Designing a minibinder against a DUF2170 domain-containing protein

The target was a DUF2170 domain-containing protein: MNTQTRLEAVKYSVEQSELTWPSADITLDQDNDSLVFTLKDYGDLPVTLTHCEQEWLVMTEVAPTSAVENINAFNDALLRLGMTLPLVSVGIHTLGDEDYYVVYGQLFADCKLEAISAEVEACAQAALEIADLIG

Starting binder: MSEEISRRISAVMEAFNSGKISEREAKRRFLSALRELARELRKNGASFVEILSDLTYLVGQFRLKSRNYGAAFSALREALMEVLKEAR

Computed backbone of the complex, before any changes:
Amino acid sequence: MNTQTRLEAVKYSVEQSELTWPSADITLDQDNDSLVFTLKDYGDLPVTLTHCEQEWLVMTEVAPTSAVENINAFNDALLRLGMTLPLVSVGIHTLGDEDYYVVYGQLFADCKLEAISAEVEACAQAALEIADLIG
Amino acid sequence: MSEEISRRISAVMEAFNSGKISEREAKRRFLSALRELARELRKNGASFVEILSDLTYLVGQFRLKSRNYGAAFSALREALMEVLKEAR
Repeated sequence: MNTQTRLEAVKYSVEQSELTWPSADITLDQDNDSLVFTLKDYGDLPVTLTHCEQEWLVMTEVAPTSAVENINAFNDALLRLGMTLPLVSVGIHTLGDEDYYVVYGQLFADCKLEAISAEVEACAQAALEIADLIG
Repeated sequence: MSEEISRRISAVMEAFNSGKISEREAKRRFLSALRELARELRKNGASFVEILSDLTYLVGQFRLKSRNYGAAFSALREALMEVLKEAR
């Protein structure tokens, strides 16, 4: 089953499972092979779901690293903060021409739909928390 | 002071896990302990990033203990985030 077919199946399953998911607009981004959850209760924060071979990757952008004045000290602190974050990790990823702090999580490819739902919400919660620390 | 705060947090987690106090009371006590540490660090000249690093290191030690998963750790983490937001 290819990535697009798997993403469409998840989108369909989420749309049929209205009682167990965070409130979101869900769109298929064919250009990036991703499903985008725009989370209404999290300030319309976009969280992406991508299929990478043996896993689902759930990810959201937090802020450009240029928003932080003392990046080395802040990065050390963020790595420590990562040990307190349920279900997710913090990273730096290049998006276009900038480095961004991201929150992400990885799930085994055959995980239950509920695991994807929990990961999406955990990414959003952590992203907002870290954004508050950046200011 | 960090060791004293760590012992207080341990005692609160034990009290909560044994049912002696509510989650709300546990969070209140976590907030009190972490605020005290944040104030001491600031008094000693720590920057926000140093406060962030020291508090998260301390809290992170509790995640890997056998009773760190669940409502007790969730309350501790919520308290951490509240104190860090105040300290910024």

All structures and binding outcomes here were predicted from models of the complex, and none was measured.

1. The first round made the replacement R88K at the binder's C-terminus, where arginine touched target L133 and hydrogen-bonded to the backbone of D132. The predicted consequence was preserved binding, so the starting design remained the reference, the best design so far. Lysine lost the hydrogen bond but lay along target L133, I134 and G135, which may have compensated.

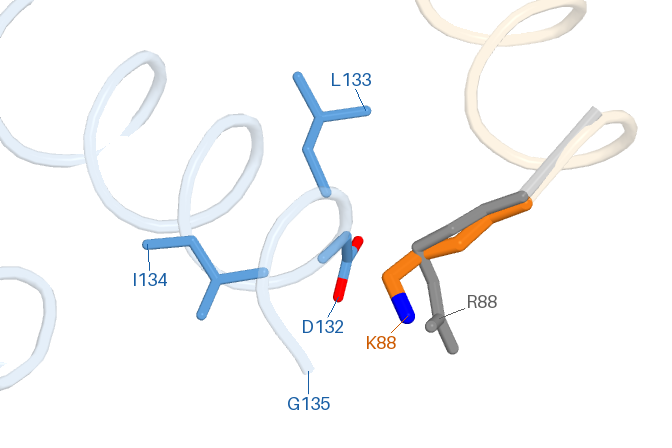
R88K beside target D132, L133, I134 and G135, with the old side chain gray, the new one orange and target residues blue. Each close-up shows one of several predicted models, with close polar atoms joined by dashes; the text counts only contacts that most of the models share.

2. L52E altered a leucine in binder helix 3 that rested against target F74 and A77. Introduced into the reference, it produced a large loss in predicted binding and was dropped. The variant had no reliable placement on the target, probably because burying a charge against nonpolar side chains is costly.

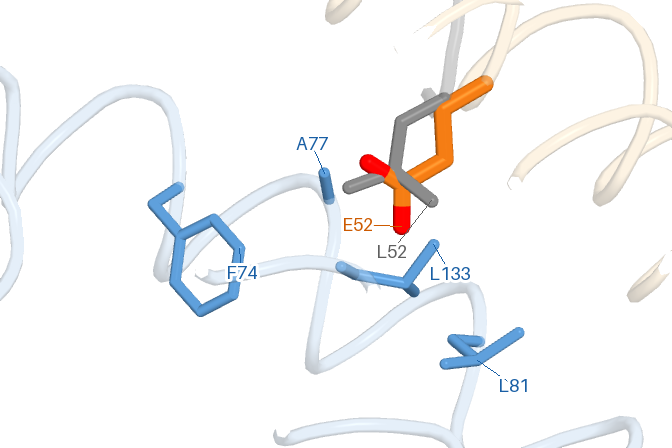
L52E with target F74, A77, L81 and L133.

3. R88M again replaced the arginine that met target D132 and L133. In its presence, modelled binding appeared unaffected, and the reference stood. Methionine touched both residues without the hydrogen bond, while binder F48 left target L133 and binder K85 lost its salt bridge to target D132. These interactions therefore seemed dispensable or easily offset.

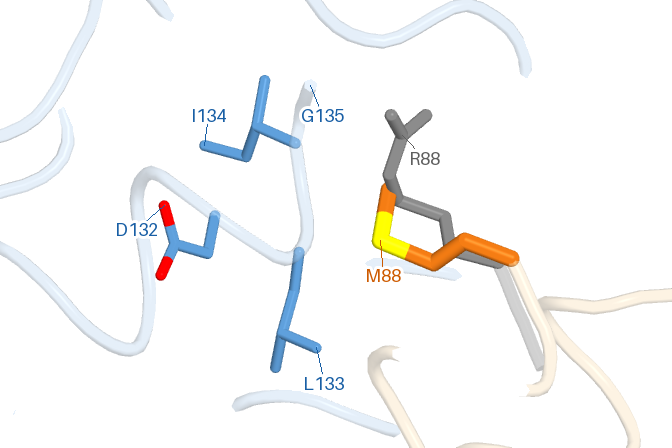
R88M with target D132, L133, I134 and G135.

4. M81I modified binder helix 4, where methionine lay against target E129 and L133. Predicted affinity held steady, and the replacement was not kept. The shorter, branched isoleucine reached only E129, suggesting that this position's contact with L133 added little.

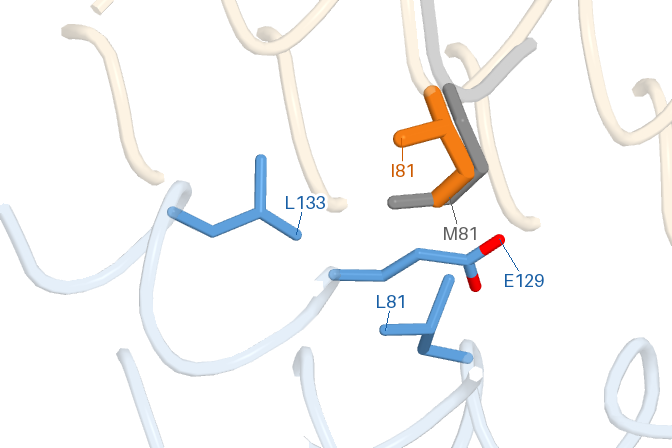
M81I with target L81, E129 and L133.

5. This round combined V59D, M81Y and R88Y. Binder V59, in helix 3, grazed target T84, M81 touched target E129 and L133, and R88 met target D132 and L133. Given these replacements, the variant was expected to bind far less well than the reference and was discarded. No dependable complex emerged. A charge at the interface or an oversized ring could have been responsible, but their effects could not be separated.

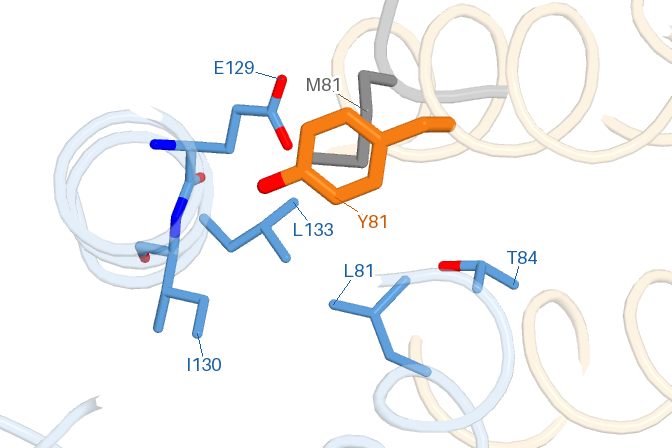
M81Y with target L81, T84, E129, I130 and L133.

6. L52F put an aromatic ring in place of the leucine touching target F74 and A77. The consequence was stronger predicted binding, and this variant became the reference. Phenylalanine kept both contacts and also reached target L78, L81 and L133, while binder M81 gained contact with target L81. The ring probably filled a hydrophobic patch that leucine only partly covered and glutamate could not suit.

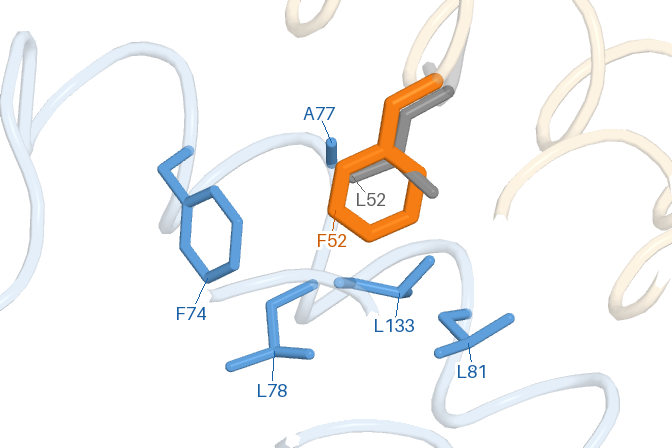
L52F with target F74, A77, L78, L81 and L133.

7. T56S, F73K and R88K came together. Binder T56, in helix 3, lay against target R80 and L81; F73, in helix 4, touched target T84; and R88 met target D132, L133 and G135. Introduced into the reference, the trio produced a gain in computed binding, and all three were carried forward. S56 kept threonine's partners, K73 made no lasting contact, and K88 lay along target L133 to G135. Binder M81 lost target L81, but binder S53 now touched target A77 and hydrogen-bonded to D76 and R80. Helix 3 may have settled closer, although no single replacement could be credited, and R88K alone had earlier been neutral.

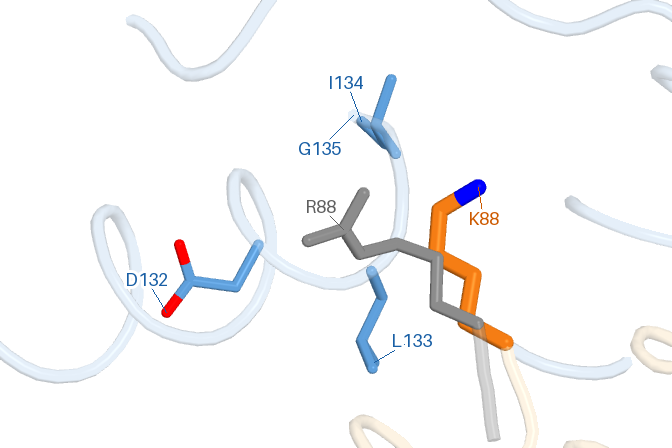
R88K with target D132, L133, I134 and G135.

8. This round tried S53T, S56H and L84F. Binder S53 met target D76, A77 and R80, S56 touched target R80 and L81, and L84, in helix 4, rested on target L133. With these replacements present, modelled binding appeared greatly diminished, and the reference stood. The binder could not be placed with confidence. All three side chains had grown, so crowding was a plausible cause.

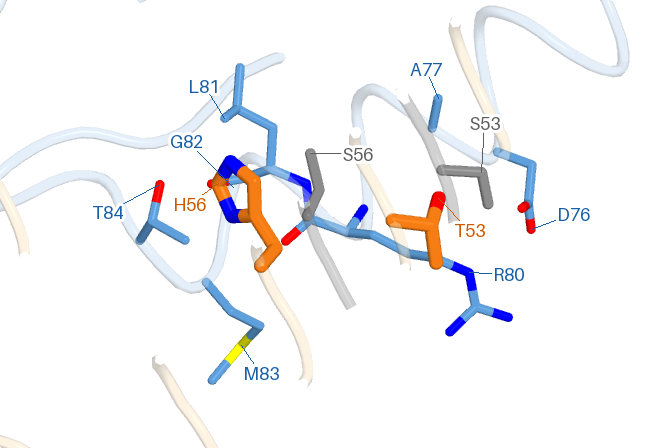
S56H and S53T, laid onto the earlier design's pose, with target D76, A77, R80, L81 and T84.

9. F48Y added a hydroxyl to a ring in binder helix 3 that only brushed target L133. Predicted affinity stayed level, and the replacement was not adopted. Tyrosine hydrogen-bonded to the backbone of L133, and binder K88 to that of target D132. Binder L80 reached target T84, while binder M81 traded target L133 for L81. The new hydrogen bonds may merely have replaced bonds to water.

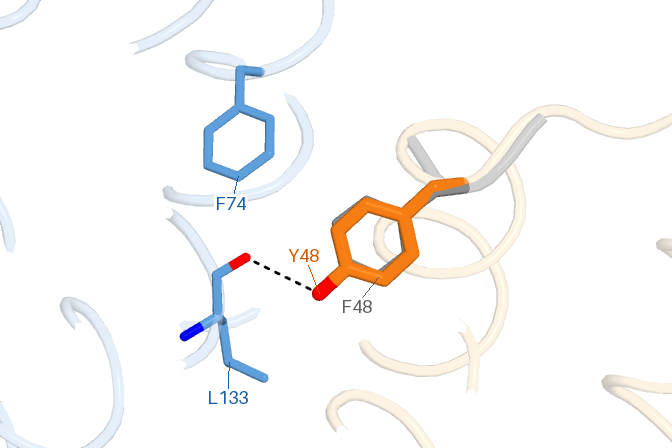
F48Y with target F74 and L133.

10. F48W, S56W and R77Y were made together. Binder F48 grazed target L133, and S56 touched target R80 and L81. Binder R77, in helix 4, lay against target T84 and P86 and formed a salt bridge with E129. Given these replacements, binding was expected to fall far short of the reference, and none was kept. No trustworthy pose was found. Tryptophan may not have fitted at 56, and tyrosine could not preserve the salt bridge, but neither effect was tested alone.

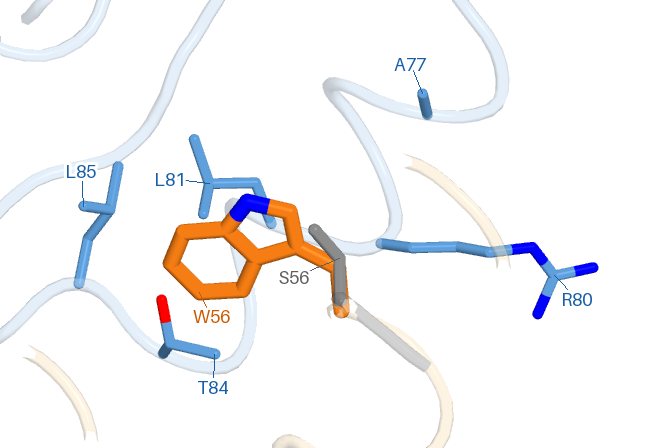
S56W, laid onto the earlier design's pose, with target A77, R80, L81, T84 and L85.

11. F52L, S56V and R63F all lay in binder helix 3. F52 covered the patch around target F74, S56 touched target R80 and L81, and R63 hydrogen-bonded to the backbone of target M83 and L85. The predicted consequence was much weaker binding, leaving the reference unchanged. Leucine reached only target F74 and A77, valine kept serine's partners, and F63 touched target T84 without the hydrogen bonds. Binder V49 lost target F74 and binder S53 lost target D76 and A77, although binder M81 regained target L81. Undoing round 6 probably contributed, and the lost backbone bonds may have added to the cost.

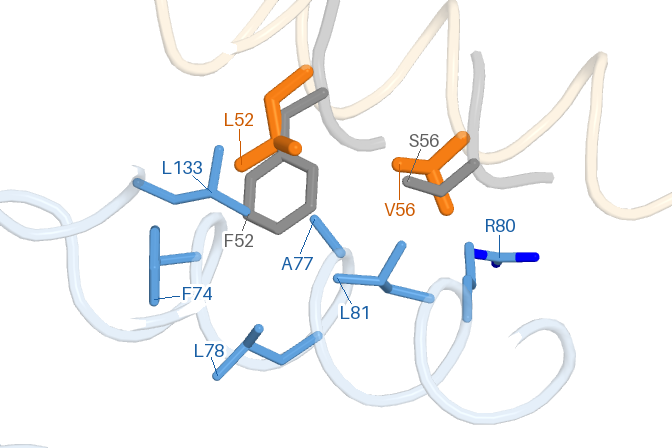
F52L and S56V with target F74, A77, L78, R80, L81 and L133.

12. S53A removed the hydroxyl from a serine that touched target A77 and hydrogen-bonded to D76 and R80. Its introduction produced a gain in predicted binding, and the variant became the reference. Alanine kept only the contact with A77, so the contacts alone did not explain the gain. Alanine favors helices, and serine's hydrogen bonds may not have repaid the cost of taking its hydroxyl out of water.

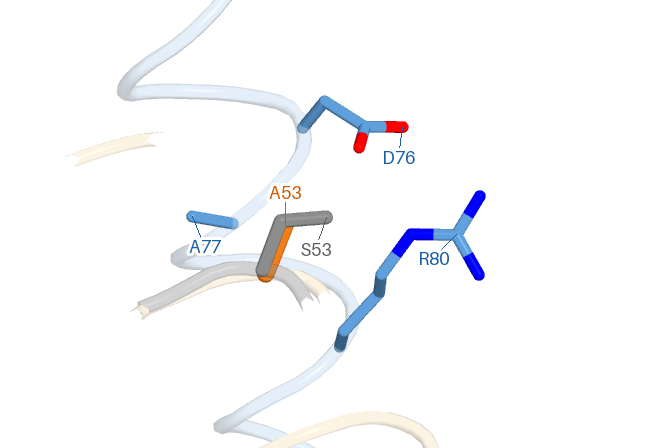
S53A with target D76, A77 and R80.

13. V49L lengthened a side chain in binder helix 3 that sat against target A73 and F74. In its presence, computed binding appeared unaffected, and valine stayed. Leucine kept both contacts and added target N70, which was perhaps too peripheral to matter.

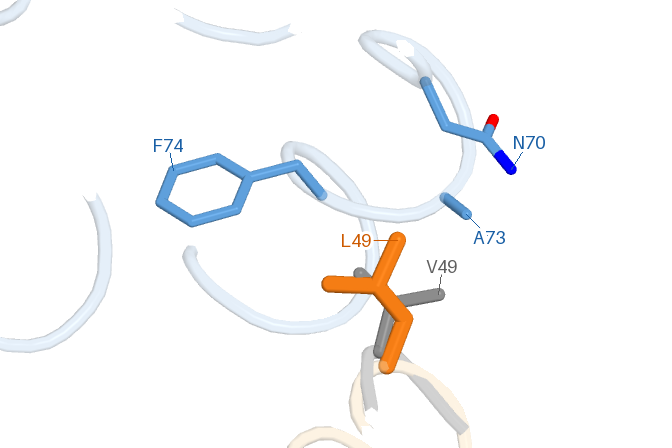
V49L with target N70, A73 and F74.

14. A53T modified the binder where alanine touched target A77. Predicted affinity fell, and alanine was retained. Threonine also touched only A77, so the contacts offered no explanation. Like serine, it carries a hydroxyl and favors helices less than alanine does, which could account for both trailing alanine here.

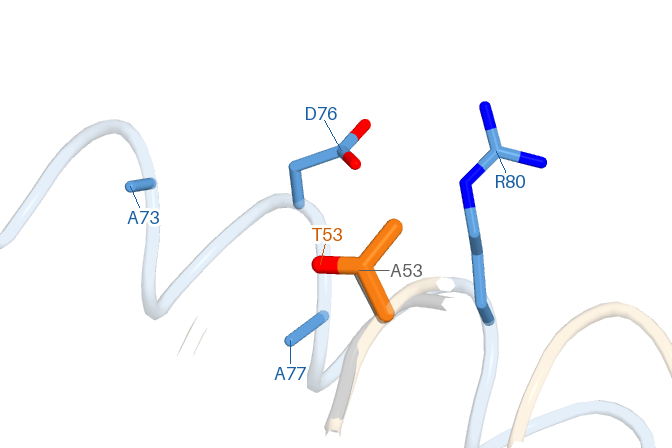
A53T with target A73, D76, A77 and R80.

15. This round combined E4G, S10A and R63I. E4 and S10, in binder helix 1, had no stable contact with the target, whereas R63 bonded to the backbone of target M83 and L85. Given these replacements, the variant was expected to bind less well than the reference and was set aside. G4 and A10 made no stable contact either, and I63 merely touched target T84. Losing the hydrogen bonds was a likely cause, consistent with round 11, but glycine might also have destabilized helix 1.

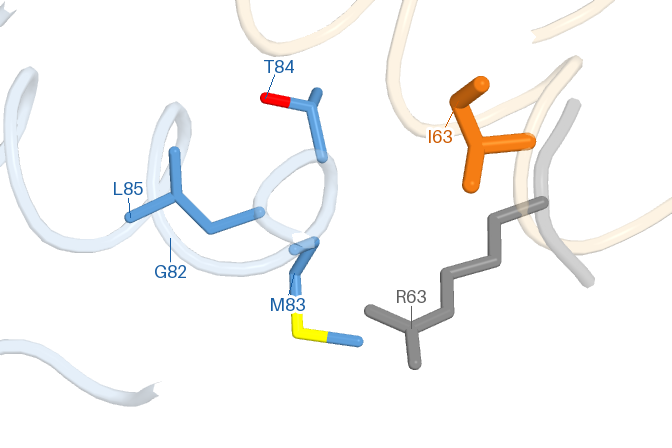
R63I with target G82, M83, T84 and L85.

16. K85H replaced a lysine in binder helix 4 that lay against target D132 and formed a salt bridge with it. The modelled consequence was preserved binding, and lysine stayed. Histidine hydrogen-bonded to D132, suggesting that a polar contact could serve about as well as the charge pair.

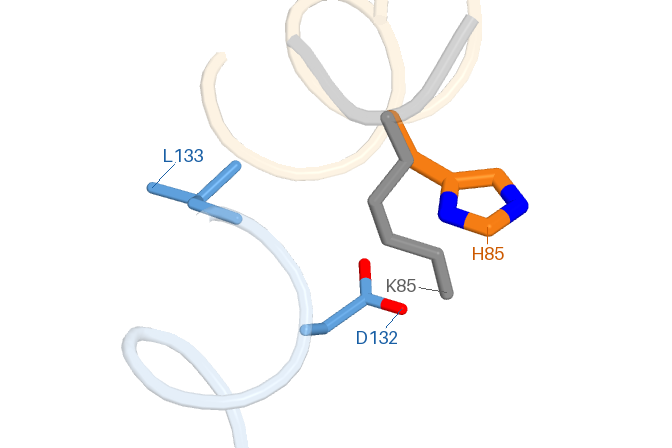
K85H with target D132 and L133.

17. K73E reversed the charge of a binder lysine that only skimmed target P86. Introduced into the reference, it produced no net change in predicted binding and was not kept. Glutamate made no persistent contact with the target, so charge here probably mattered little.

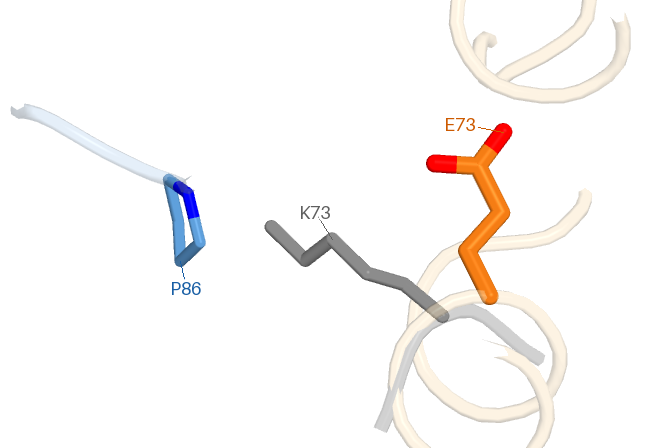
K73E with target P86.

The best design came from round 12. It carried L52F, S53A, T56S, F73K and R88K, had a confidently modelled interface, and was predicted to bind far better than the starting binder.

Final binder: MSEEISRRISAVMEAFNSGKISEREAKRRFLSALRELARELRKNGASFVEIFADLSYLVGQFRLKSRNYGAAKSALREALMEVLKEAK

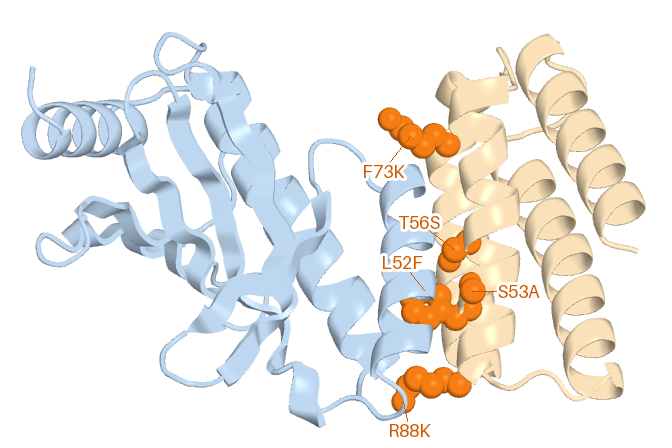
The final complex, with the target pale blue, the binder pale orange and the side chains that differ from the start as orange spheres.

Against this target, the predictions favored a hydrophobic center presented by binder helices 3 and 4. The clearest preference was for phenylalanine at binder 52, spanning target F74, A77, L78, L81 and L133, with nonpolar support from binder V49, M81 and L84. Small side chains were favored beside it: alanine at 53, facing target A77, and less certainly serine at 56, facing target R80 and L81.

Around that center, the favored designs kept binder R63 for the backbone of target M83 and L85, and binder R77 for target T84, P86 and E129, although neither arginine was replaced alone. Binder positions 48, 49, 73, 81, 85 and 88 tolerated the single replacements tried, without benefit. The predictions argued against a negative charge at 52 and hydroxyl-bearing side chains at 53. On the weaker evidence of combined replacements, they also argued against bulk at 56 and nonpolar side chains at 63.